An arginine projecting from a helix was the most distinctive residue of this site, with several light-chain side chains of the starting antibody gathered around it. It belonged to the target, an OmpR/PhoB-type domain-containing protein from Massilia, and the binder was an antibody Fv. All structures and effects on binding described here were computed, not measured.

The target sequence was: MMGTMTRDERAGYTLSFADFDIEPRLRRLSRGGAVVRIGARAFDILWLLAEAPGQVLEHRYLLERAWAGRVVGEANLRVQIAALRRALDVEGVERYILNVPGRGYLLTAAVVRR

The starting design was: VH: EVQLVESGGGLVKPGGSLKLSCTASGFTFSSSYMSWVRQTPEKRLEWVAFIFPKGDLSYYPDTVKGRFTISRDNAENTLYLQMSSLKSEDTAIYYCARDRNDNFDYWGLGTTLTVSS VL: DIQMTQSPSSLSASLGGRVTITCKASQDIFKEIAWYQHKPGKGPRLLIHYASRLQPGIPSRFSGSGSGRDYSFSISNLEPEDVATYYCLQNIDSYSFGAGTKLELK

Structure prediction before any mutation:
């Protein structure tokens, strides 16, 4: 990450959906207070999705933002989506990350910023 | 009990148009993602359209993009597929499907479109 | 684009027997695969999602397994109502169906 952090990043806000909490300043995902371990790229993708809940984030956008503009293939994105789906899996009932055919992904849950 | 009932199929000449309907019951239609999936005469299944619960966003494969329009009327619990510039390759049985967690978990019985001279 | 290669295209088996159908994905699909049963005059029926998770109400004689690119679907103790065409579907990136397998009884 280059440059100065925004005021929101410095203040340490939380993005919450269902039982999950995302704390960008701490780069931490938790469920019901317990830390959920995911890789750095998976975290960045979840953060992007949670900042724009219900919006389709296209493959290209996710690749550019999560890999800092490096040229990487869509296979790398699929690895991270699979990791996120496993981390967010609640007994197979809800997936939260929806495949939008031919376009990208979105987070289906309502997100509360606090 | 989830039910999906398609209608509106028929025989159409190449270049023609047809609108399919699907009436839904047994679930909260207005909260559901919906798709159309077709079965070709060769018995292959192909996804052809996807729509958001509010009807504000829709997506298509390249094979039908620009010719097919998916839409919904949530007050009438009805899904639509408007098809235009029809080709012989569009001949198929068209199924309405509920798209939940990226799976087509309920399907209708299908309605047949035949595109022939 | 992810292609699903399903085999065999058709098979015959005896009542009470066991059959196995395979799907090979052109890329890793991370168990994001579903299996459908399709009988003439009816809509397809979702049997299994996420490679091995049975849908509610589906008999346990249906099973699925696999990882990476290689997936299998099996029916044990075959019954007459199992005569159908079976399809796999990948759903990690868009939708791609296998070509189908027609199951007949001897």
């Amino acid at each position: 990450m280059m440059g100065t952090m925004t005021r929101d990043e410095r203040a340490g806000y939380t993005l919450s959906f269902a039982d999950f909490d995302i704390e960008p300043r701490l780069r931490r995902l938790s469920r019901g207070g317990a830390v959920v371990r995911i890789g750095a790229r998976a975290f960045d993708i979840l953060w992007l999705l949670a900042e724009a809940p219900g919006q389709v984030l296209e493959h290209r956008y996710l690749l550019e933002r999560a890999w800092a503009g490096r040229v990487v293939g869509e296979a790398n994105l699929r690895v991270q989506i699979a990791a996120l789906r496993r981390a967010l899996d609640v007994e197979g009932v809800e997936r939260y990350i929806l495949n939008v055919p031919g376009r990208g992904y979105l987070l289906t849950a309502a997100v509360v910023r606090r | 009990e989830v039910q999906l009932v398609e209608s509106g199929g028929g025989l159409v000449k190449p270049g023609g148009s047809l609108k399919l309907s699907c009436t839904a019951s047994g679930f909260t239609f207005s909260s559901s993602y919906m798709s159309w999936v077709r079965q070709t005469p060769e018995k292959r299944l192909e996804w052809v359209a996807f729509i958001f619960p509010k009807g504000d966003l829709s997506y298509y494969p390249d094979t039908v993009k620009g010719r097919f329009t998916i839409s919904r009327d949530n007050a009438e619990n009805t899904l639509y597929l408007q098809m235009s510039s029809l080709k012989s390759e569009d001949t198929a049985i068209y199924y309405c499907a509920r798209d939940r967690n990226d799976n087509f978990d309920y399907w209708g019985l299908g309605t047949t479109l035949t595109v022939s001279s | 684009d992810i292609q699903m290669t399903q085999s065999p295209s058709s098979l015959s088996a005896s009542l009470g027997g066991r059959v196995t159908i395979t799907c090979k994905a052109s890329q890793d699909i991370f168990k994001e695969i579903a299996w459908y049963q399709h009988k003439p005059g009816k809509g397809p029926r979702l049997l299994i999602h996420y490679a091995s998770r049975l849908q509610p109400g589906i008999p346990s004689r249906f099973s699925g397994s696999g990882s990476g690119r290689d997936y299998s679907f099996s029916i044990s103790n075959l019954e007459p109502e199992d005569v159908a065409t079976y399809y796999c579907l990948q759903n990690i990136d868009s939708y791609s169906f296998g070509a189908g397998t027609k199951l007949e009884l001897k």

Residues are numbered sequentially along each chain, not by an antibody scheme. That arginine was target Arg78, and the site also included target Arg85, Asp89 and Arg95, along with a largely nonpolar surface formed by Val56, Leu98, Val100, Pro101 and Leu106. Each step was made on, and compared with, the best design so far, called the template.

The first step changed light-chain aspartate 93 to asparagine, and the variant was dropped because it was predicted to bind worse. In CDR-L3, Asp93 had formed a salt bridge with target Arg78 while lying near the like-charged target Glu74. The variant could not be placed reliably on the target. Since asparagine keeps the shape but lacks the charge, the attraction to Arg78 probably outweighed any repulsion.

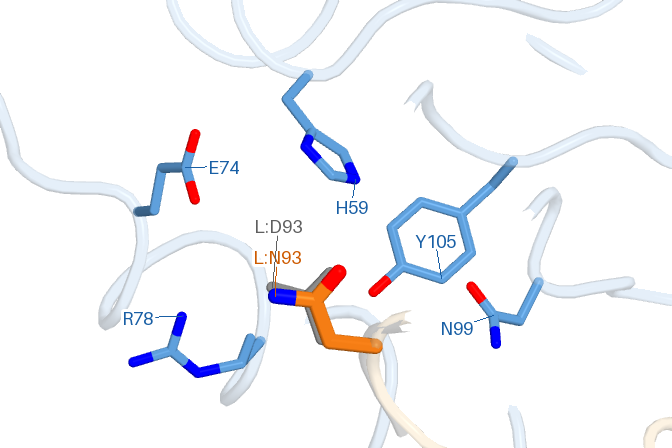
Light-chain aspartate 93 (gray) to asparagine (orange), with target residues in blue, including Glu74 and Arg78. Dashes in these pictures mark polar contacts in a single prediction; some don't hold up in repeat predictions, and the text doesn't count them.

Carrying light-chain glutamate 32 to isoleucine, the binder was expected to attach far less firmly, and the template was retained. Glu32, in CDR-L1, had made salt bridges with target Arg85 and Arg95. No dependable binding geometry emerged for the variant, plausibly because a hydrocarbon side chain could not offset those positive charges.

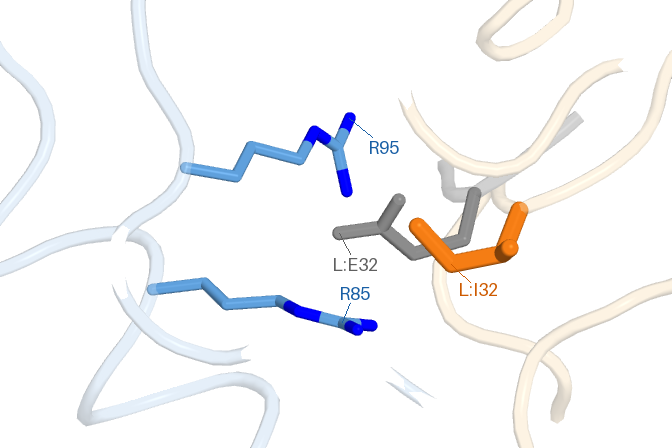
Light-chain glutamate 32 to isoleucine, beside target Arg85 and Arg95.

With light-chain glutamine 27 to glutamate, the modelled interaction gained strength, and the variant became the template. The hydrogen bond from this CDR-L1 position to target Arg78 became a salt bridge, and heavy-chain Phe52 picked up contact with target Val100. Adding a negative charge with almost no change in size appeared to suit the arginine.

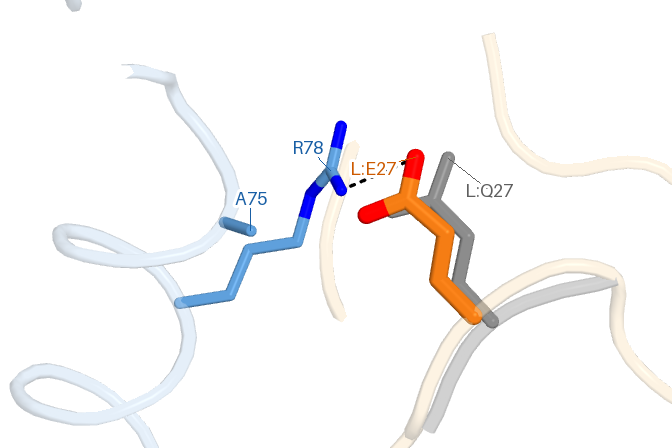
Light-chain glutamine 27 to glutamate, with target Ala75 and Arg78.

Relative to the new template, light-chain arginine 53 to tyrosine was predicted to bind far worse and was discarded. Arg53, in CDR-L2, had paired with target Asp89, whereas tyrosine found no lasting partner. Light-chain Ile92 also lost its packing against target Ile81. This acidic spot in an arginine-rich site seemed to call for a positive charge.

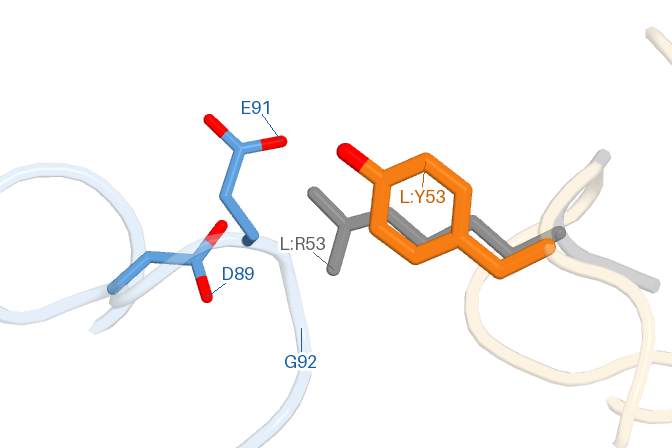
Light-chain arginine 53 to tyrosine, near target Asp89, Glu91 and Gly92.

The variant combining light-chain tyrosine 50 to aspartate with light-chain aspartate 93 to tyrosine was dropped, its computed binding being far worse. In CDR-L2, Tyr50 had only grazed target Arg95, and Asp50 formed a salt bridge with it. Tyr93 lay against target His59 and Arg78 but gave up the salt bridge to the latter, while light-chain Ile92 lost contact with target Ile81 and Ala82. New charge pairs, including heavy-chain Arg100 with target Glu94, did not compensate. The loss of Asp93 was a likely contributor, given the first step, although the substitutions were not tested separately.

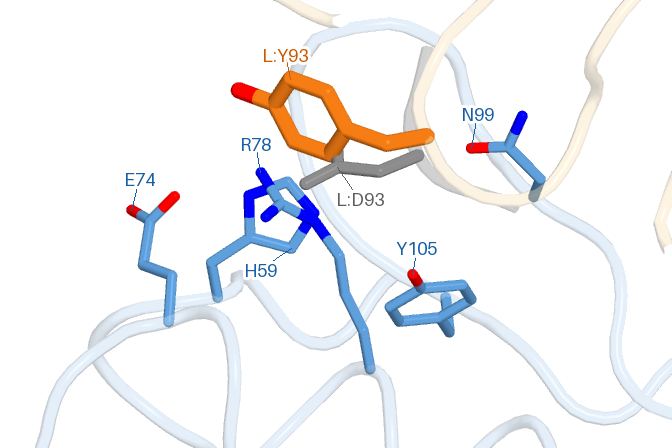
Light-chain aspartate 93 to tyrosine, with target His59, Glu74 and Arg78.

Carrying heavy-chain tyrosine 33 to asparagine together with light-chain phenylalanine 30 to leucine, the binder was expected to hold far less firmly, so the pair was rejected. Tyr33, in CDR-H1, had rested on target Leu98, and Phe30, in CDR-L1, had covered target Arg78, Val79 and Ala82. Both aromatic rings were removed at once, and without a trustworthy model of the complex, this step could not show which loss mattered.

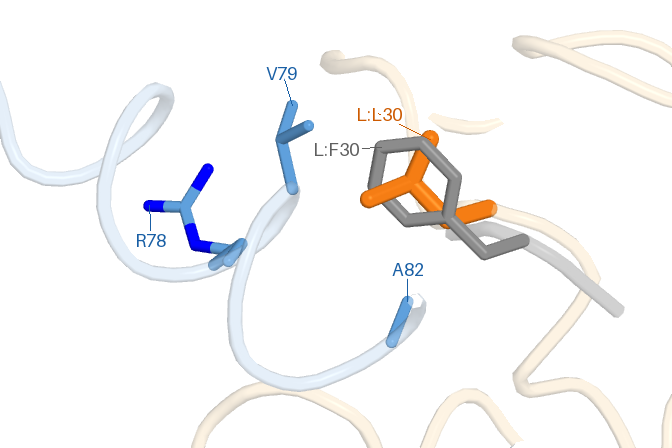
Light-chain phenylalanine 30 to leucine, with target Arg78, Val79 and Ala82.

With heavy-chain tyrosine 59 to tryptophan, the predicted interaction lost strength, and the template stood. The larger ring kept this CDR-H2 position in contact with target Val100 and Arg103 and also reached Val56, while light-chain Glu32 gained packing against target Arg85. The contacts did not explain the loss, but they showed that touching more of the target need not improve a design.

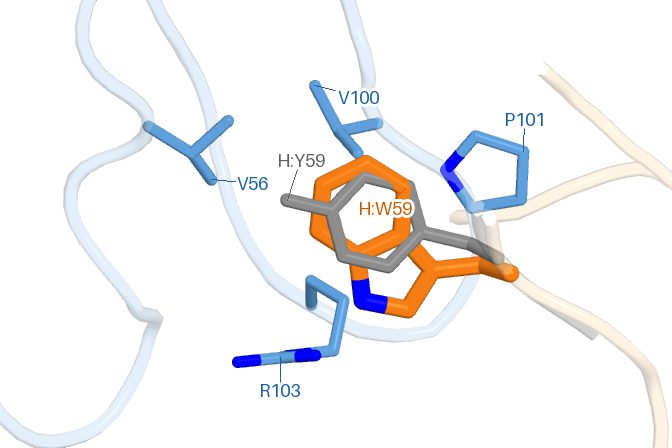
Heavy-chain tyrosine 59 to tryptophan, among target Val56, Val100, Pro101 and Arg103.

Relative to the template, light-chain phenylalanine 30 to leucine with light-chain serine 94 to glutamate was predicted to bind better, and both substitutions were carried forward. Leu30 preserved the packing against target Arg78, Val79 and Ala82. In CDR-L3, Ser94 had rested on target Pro101 and made a backbone hydrogen bond to target Asn99, whereas the glutamate only brushed Pro101 and Gly102. Neighbouring light-chain Asp93 now made hydrogen bonds to target Asn99 and Gly102, and heavy-chain Asp102 gained a salt bridge to target Arg95, although light-chain Ile2 and Ile92 lost some packing.

The benefit may have come from this rearrangement, but neither substitution could be credited alone. Because leucine was tolerated here, heavy-chain Asn33 became the likelier cause of the loss in the earlier pairing.

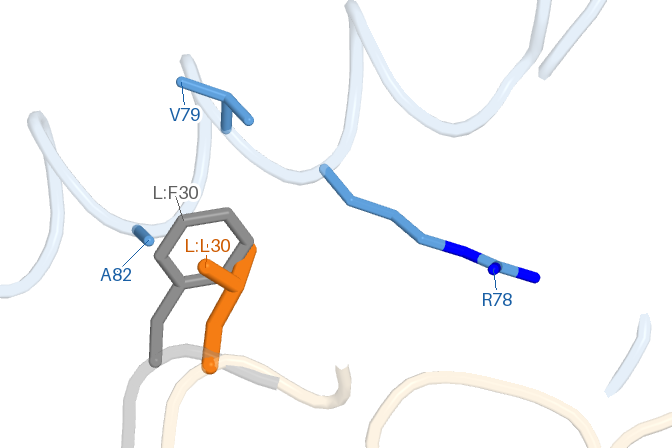
Light-chain phenylalanine 30 to leucine, beside target Arg78, Val79 and Ala82.

The light-chain leucine 30 to asparagine variant was dropped, with far worse predicted binding. Leu30 had lain against target Arg78, Val79 and Ala82, and its replacement left the placement of the antibody uncertain. Asparagine is close to leucine in size but polar, so this helical surface apparently needed a nonpolar partner, which both phenylalanine and leucine had supplied.

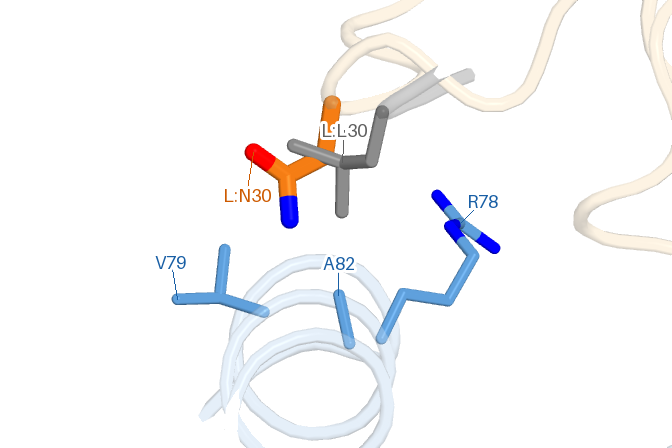
Light-chain leucine 30 to asparagine, with target Arg78, Val79 and Ala82.

Carrying heavy-chain leucine 57 to lysine, the binder was expected to attach more firmly, and it became the template. This CDR-H2 residue made only glancing contact with target Val56 both before and after the substitution, so the contacts offered no explanation for the gain.

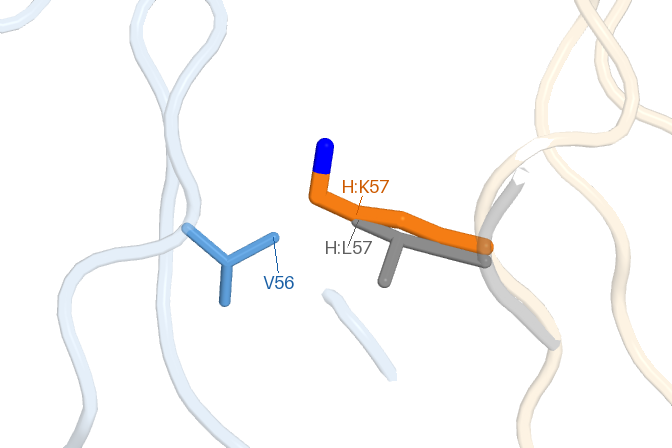
Heavy-chain leucine 57 to lysine, near target Val56.

With heavy-chain aspartate 102 to valine, the modelled interaction weakened, and the aspartate was retained. From CDR-H3, Asp102 had formed salt bridges with target Arg85 and Arg95 and a hydrogen bond to the backbone of target Asn99. Valine could do none of this with its side chain and scarcely reached Arg95. Heavy-chain Asn101 also lost its hydrogen bond to target Val93, and several heavy-chain aromatic residues changed their contacts. As at light-chain position 32, the arginines seemed to favor a carboxylate.

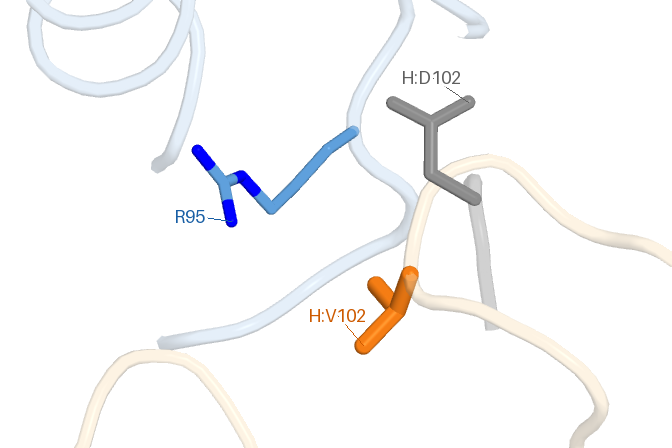
Heavy-chain aspartate 102 to valine, near target Arg95, with the previous binder superimposed on the new pose.

Compared with the template, heavy-chain serine 58 to threonine with heavy-chain aspartate 99 to asparagine was predicted to bind better, and both were adopted. Neither position, in CDR-H2 and CDR-H3 respectively, touched the target consistently before or after, but heavy-chain Lys57 now settled against target Val56. An indirect effect on loop shape was possible, though the share of each substitution remained unknown.

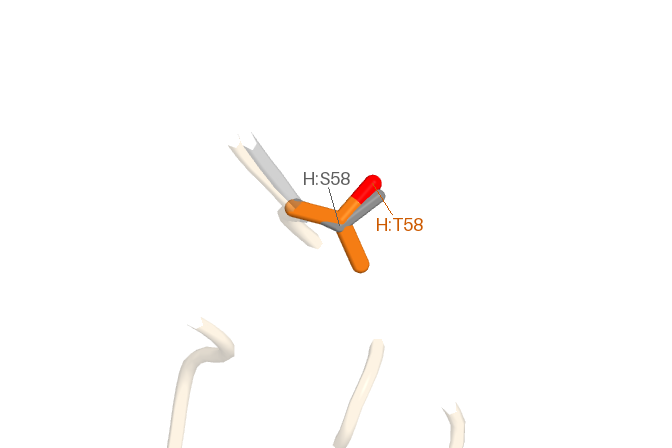
Heavy-chain serine 58 to threonine, with no target residue close enough to be drawn.

The heavy-chain tyrosine 59 to glutamine variant brought no clear gain or loss in predicted binding, so the template kept its tyrosine. Glutamine maintained the packing against target Val100 and Arg103 and added a hydrogen bond to the backbone of target Pro101, while light-chain Glu94 packed against target Pro101 and Gly102. An aromatic ring therefore seemed dispensable here.

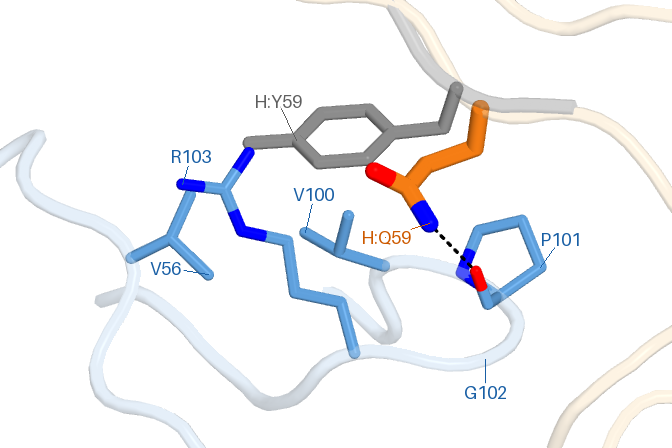
Heavy-chain tyrosine 59 to glutamine, with target Val100, Pro101, Gly102 and Arg103.

Carrying heavy-chain tyrosine 33 to phenylalanine, the binder was expected to attach about as firmly, and the template was again unchanged. Phenylalanine rested on target Leu98 as tyrosine had, and light-chain Glu94 gained contact with target Gly102. The hydroxyl apparently contributed little, and a role for the ring itself was consistent with the poor result of the pair containing heavy-chain Asn33.

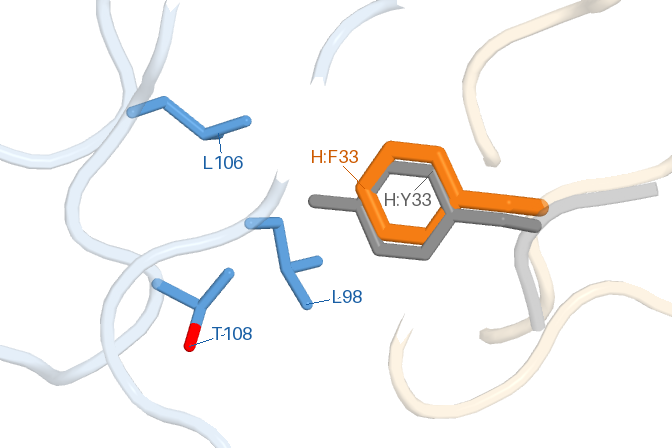
Heavy-chain tyrosine 33 to phenylalanine, with target Leu98, Leu106 and Thr108.

With heavy-chain tyrosine 59 to aspartate and light-chain glutamate 94 to asparagine, the computed interaction lost a great deal of strength, and both were discarded. Asp59 still touched target Arg103 but formed no salt bridge with it and no longer covered target Val100. Asn94 exchanged the glutamate's faint contacts for a hydrogen bond to the backbone of target Gly102. Lost packing at position 59 or lost charge at position 94 could have been responsible, and this step did not separate them.

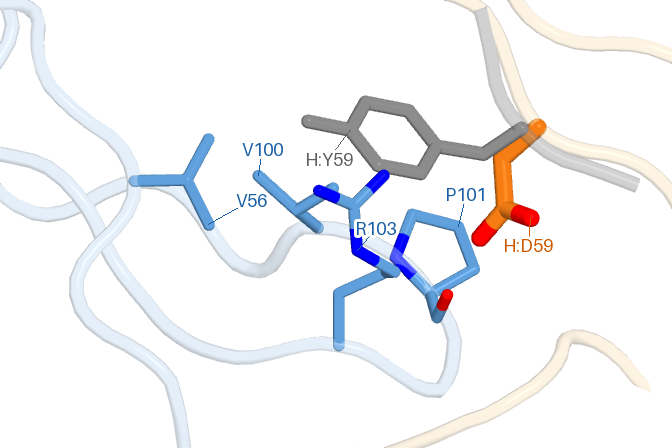
Heavy-chain tyrosine 59 to aspartate, among target Val56, Val100, Pro101 and Arg103.

The best design overall thus carried light-chain Glu27, Leu30 and Glu94 and heavy-chain Lys57, Thr58 and Asn99. It was predicted to bind far better than the starting design, and its interface was modelled with confidence.

Its sequence was: VH: EVQLVESGGGLVKPGGSLKLSCTASGFTFSSSYMSWVRQTPEKRLEWVAFIFPKGDKTYYPDTVKGRFTISRDNAENTLYLQMSSLKSEDTAIYYCARNRNDNFDYWGLGTTLTVSS VL: DIQMTQSPSSLSASLGGRVTITCKASEDILKEIAWYQHKPGKGPRLLIHYASRLQPGIPSRFSGSGSGRDYSFSISNLEPEDVATYYCLQNIDEYSFGAGTKLELK

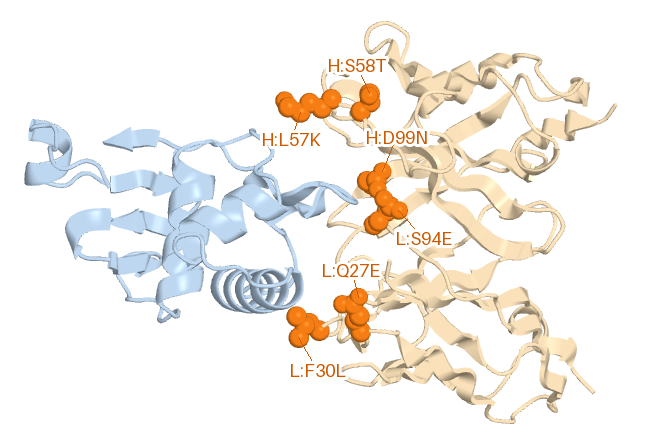
The whole final complex, with the target in pale blue, the binder in pale orange and the side chains that differ from the start as orange spheres.

Above all, the predictions favored a binder that matched the target's charges locally. They placed acidic side chains at light-chain positions 27 and 93 for target Arg78, acidic side chains at light-chain 32 and heavy-chain 102 for target Arg85 and Arg95, and an arginine at light-chain 53 for target Asp89. Around these pairs, they favored a nonpolar residue at light-chain 30 against the target helix, an aromatic ring at heavy-chain 33 over target Leu98, and tyrosine or glutamine at heavy-chain 59 across target Val100 and Arg103. Heavy-chain Trp47, Phe50 and Phe52 and light-chain Tyr95 completed the modelled packing, though they were never varied. The changes to avoid, by the same predictions, were neutralizing those salt-bridge partners, making light-chain 30 polar, and enlarging heavy-chain 59 to tryptophan or, less certainly, shortening it to aspartate.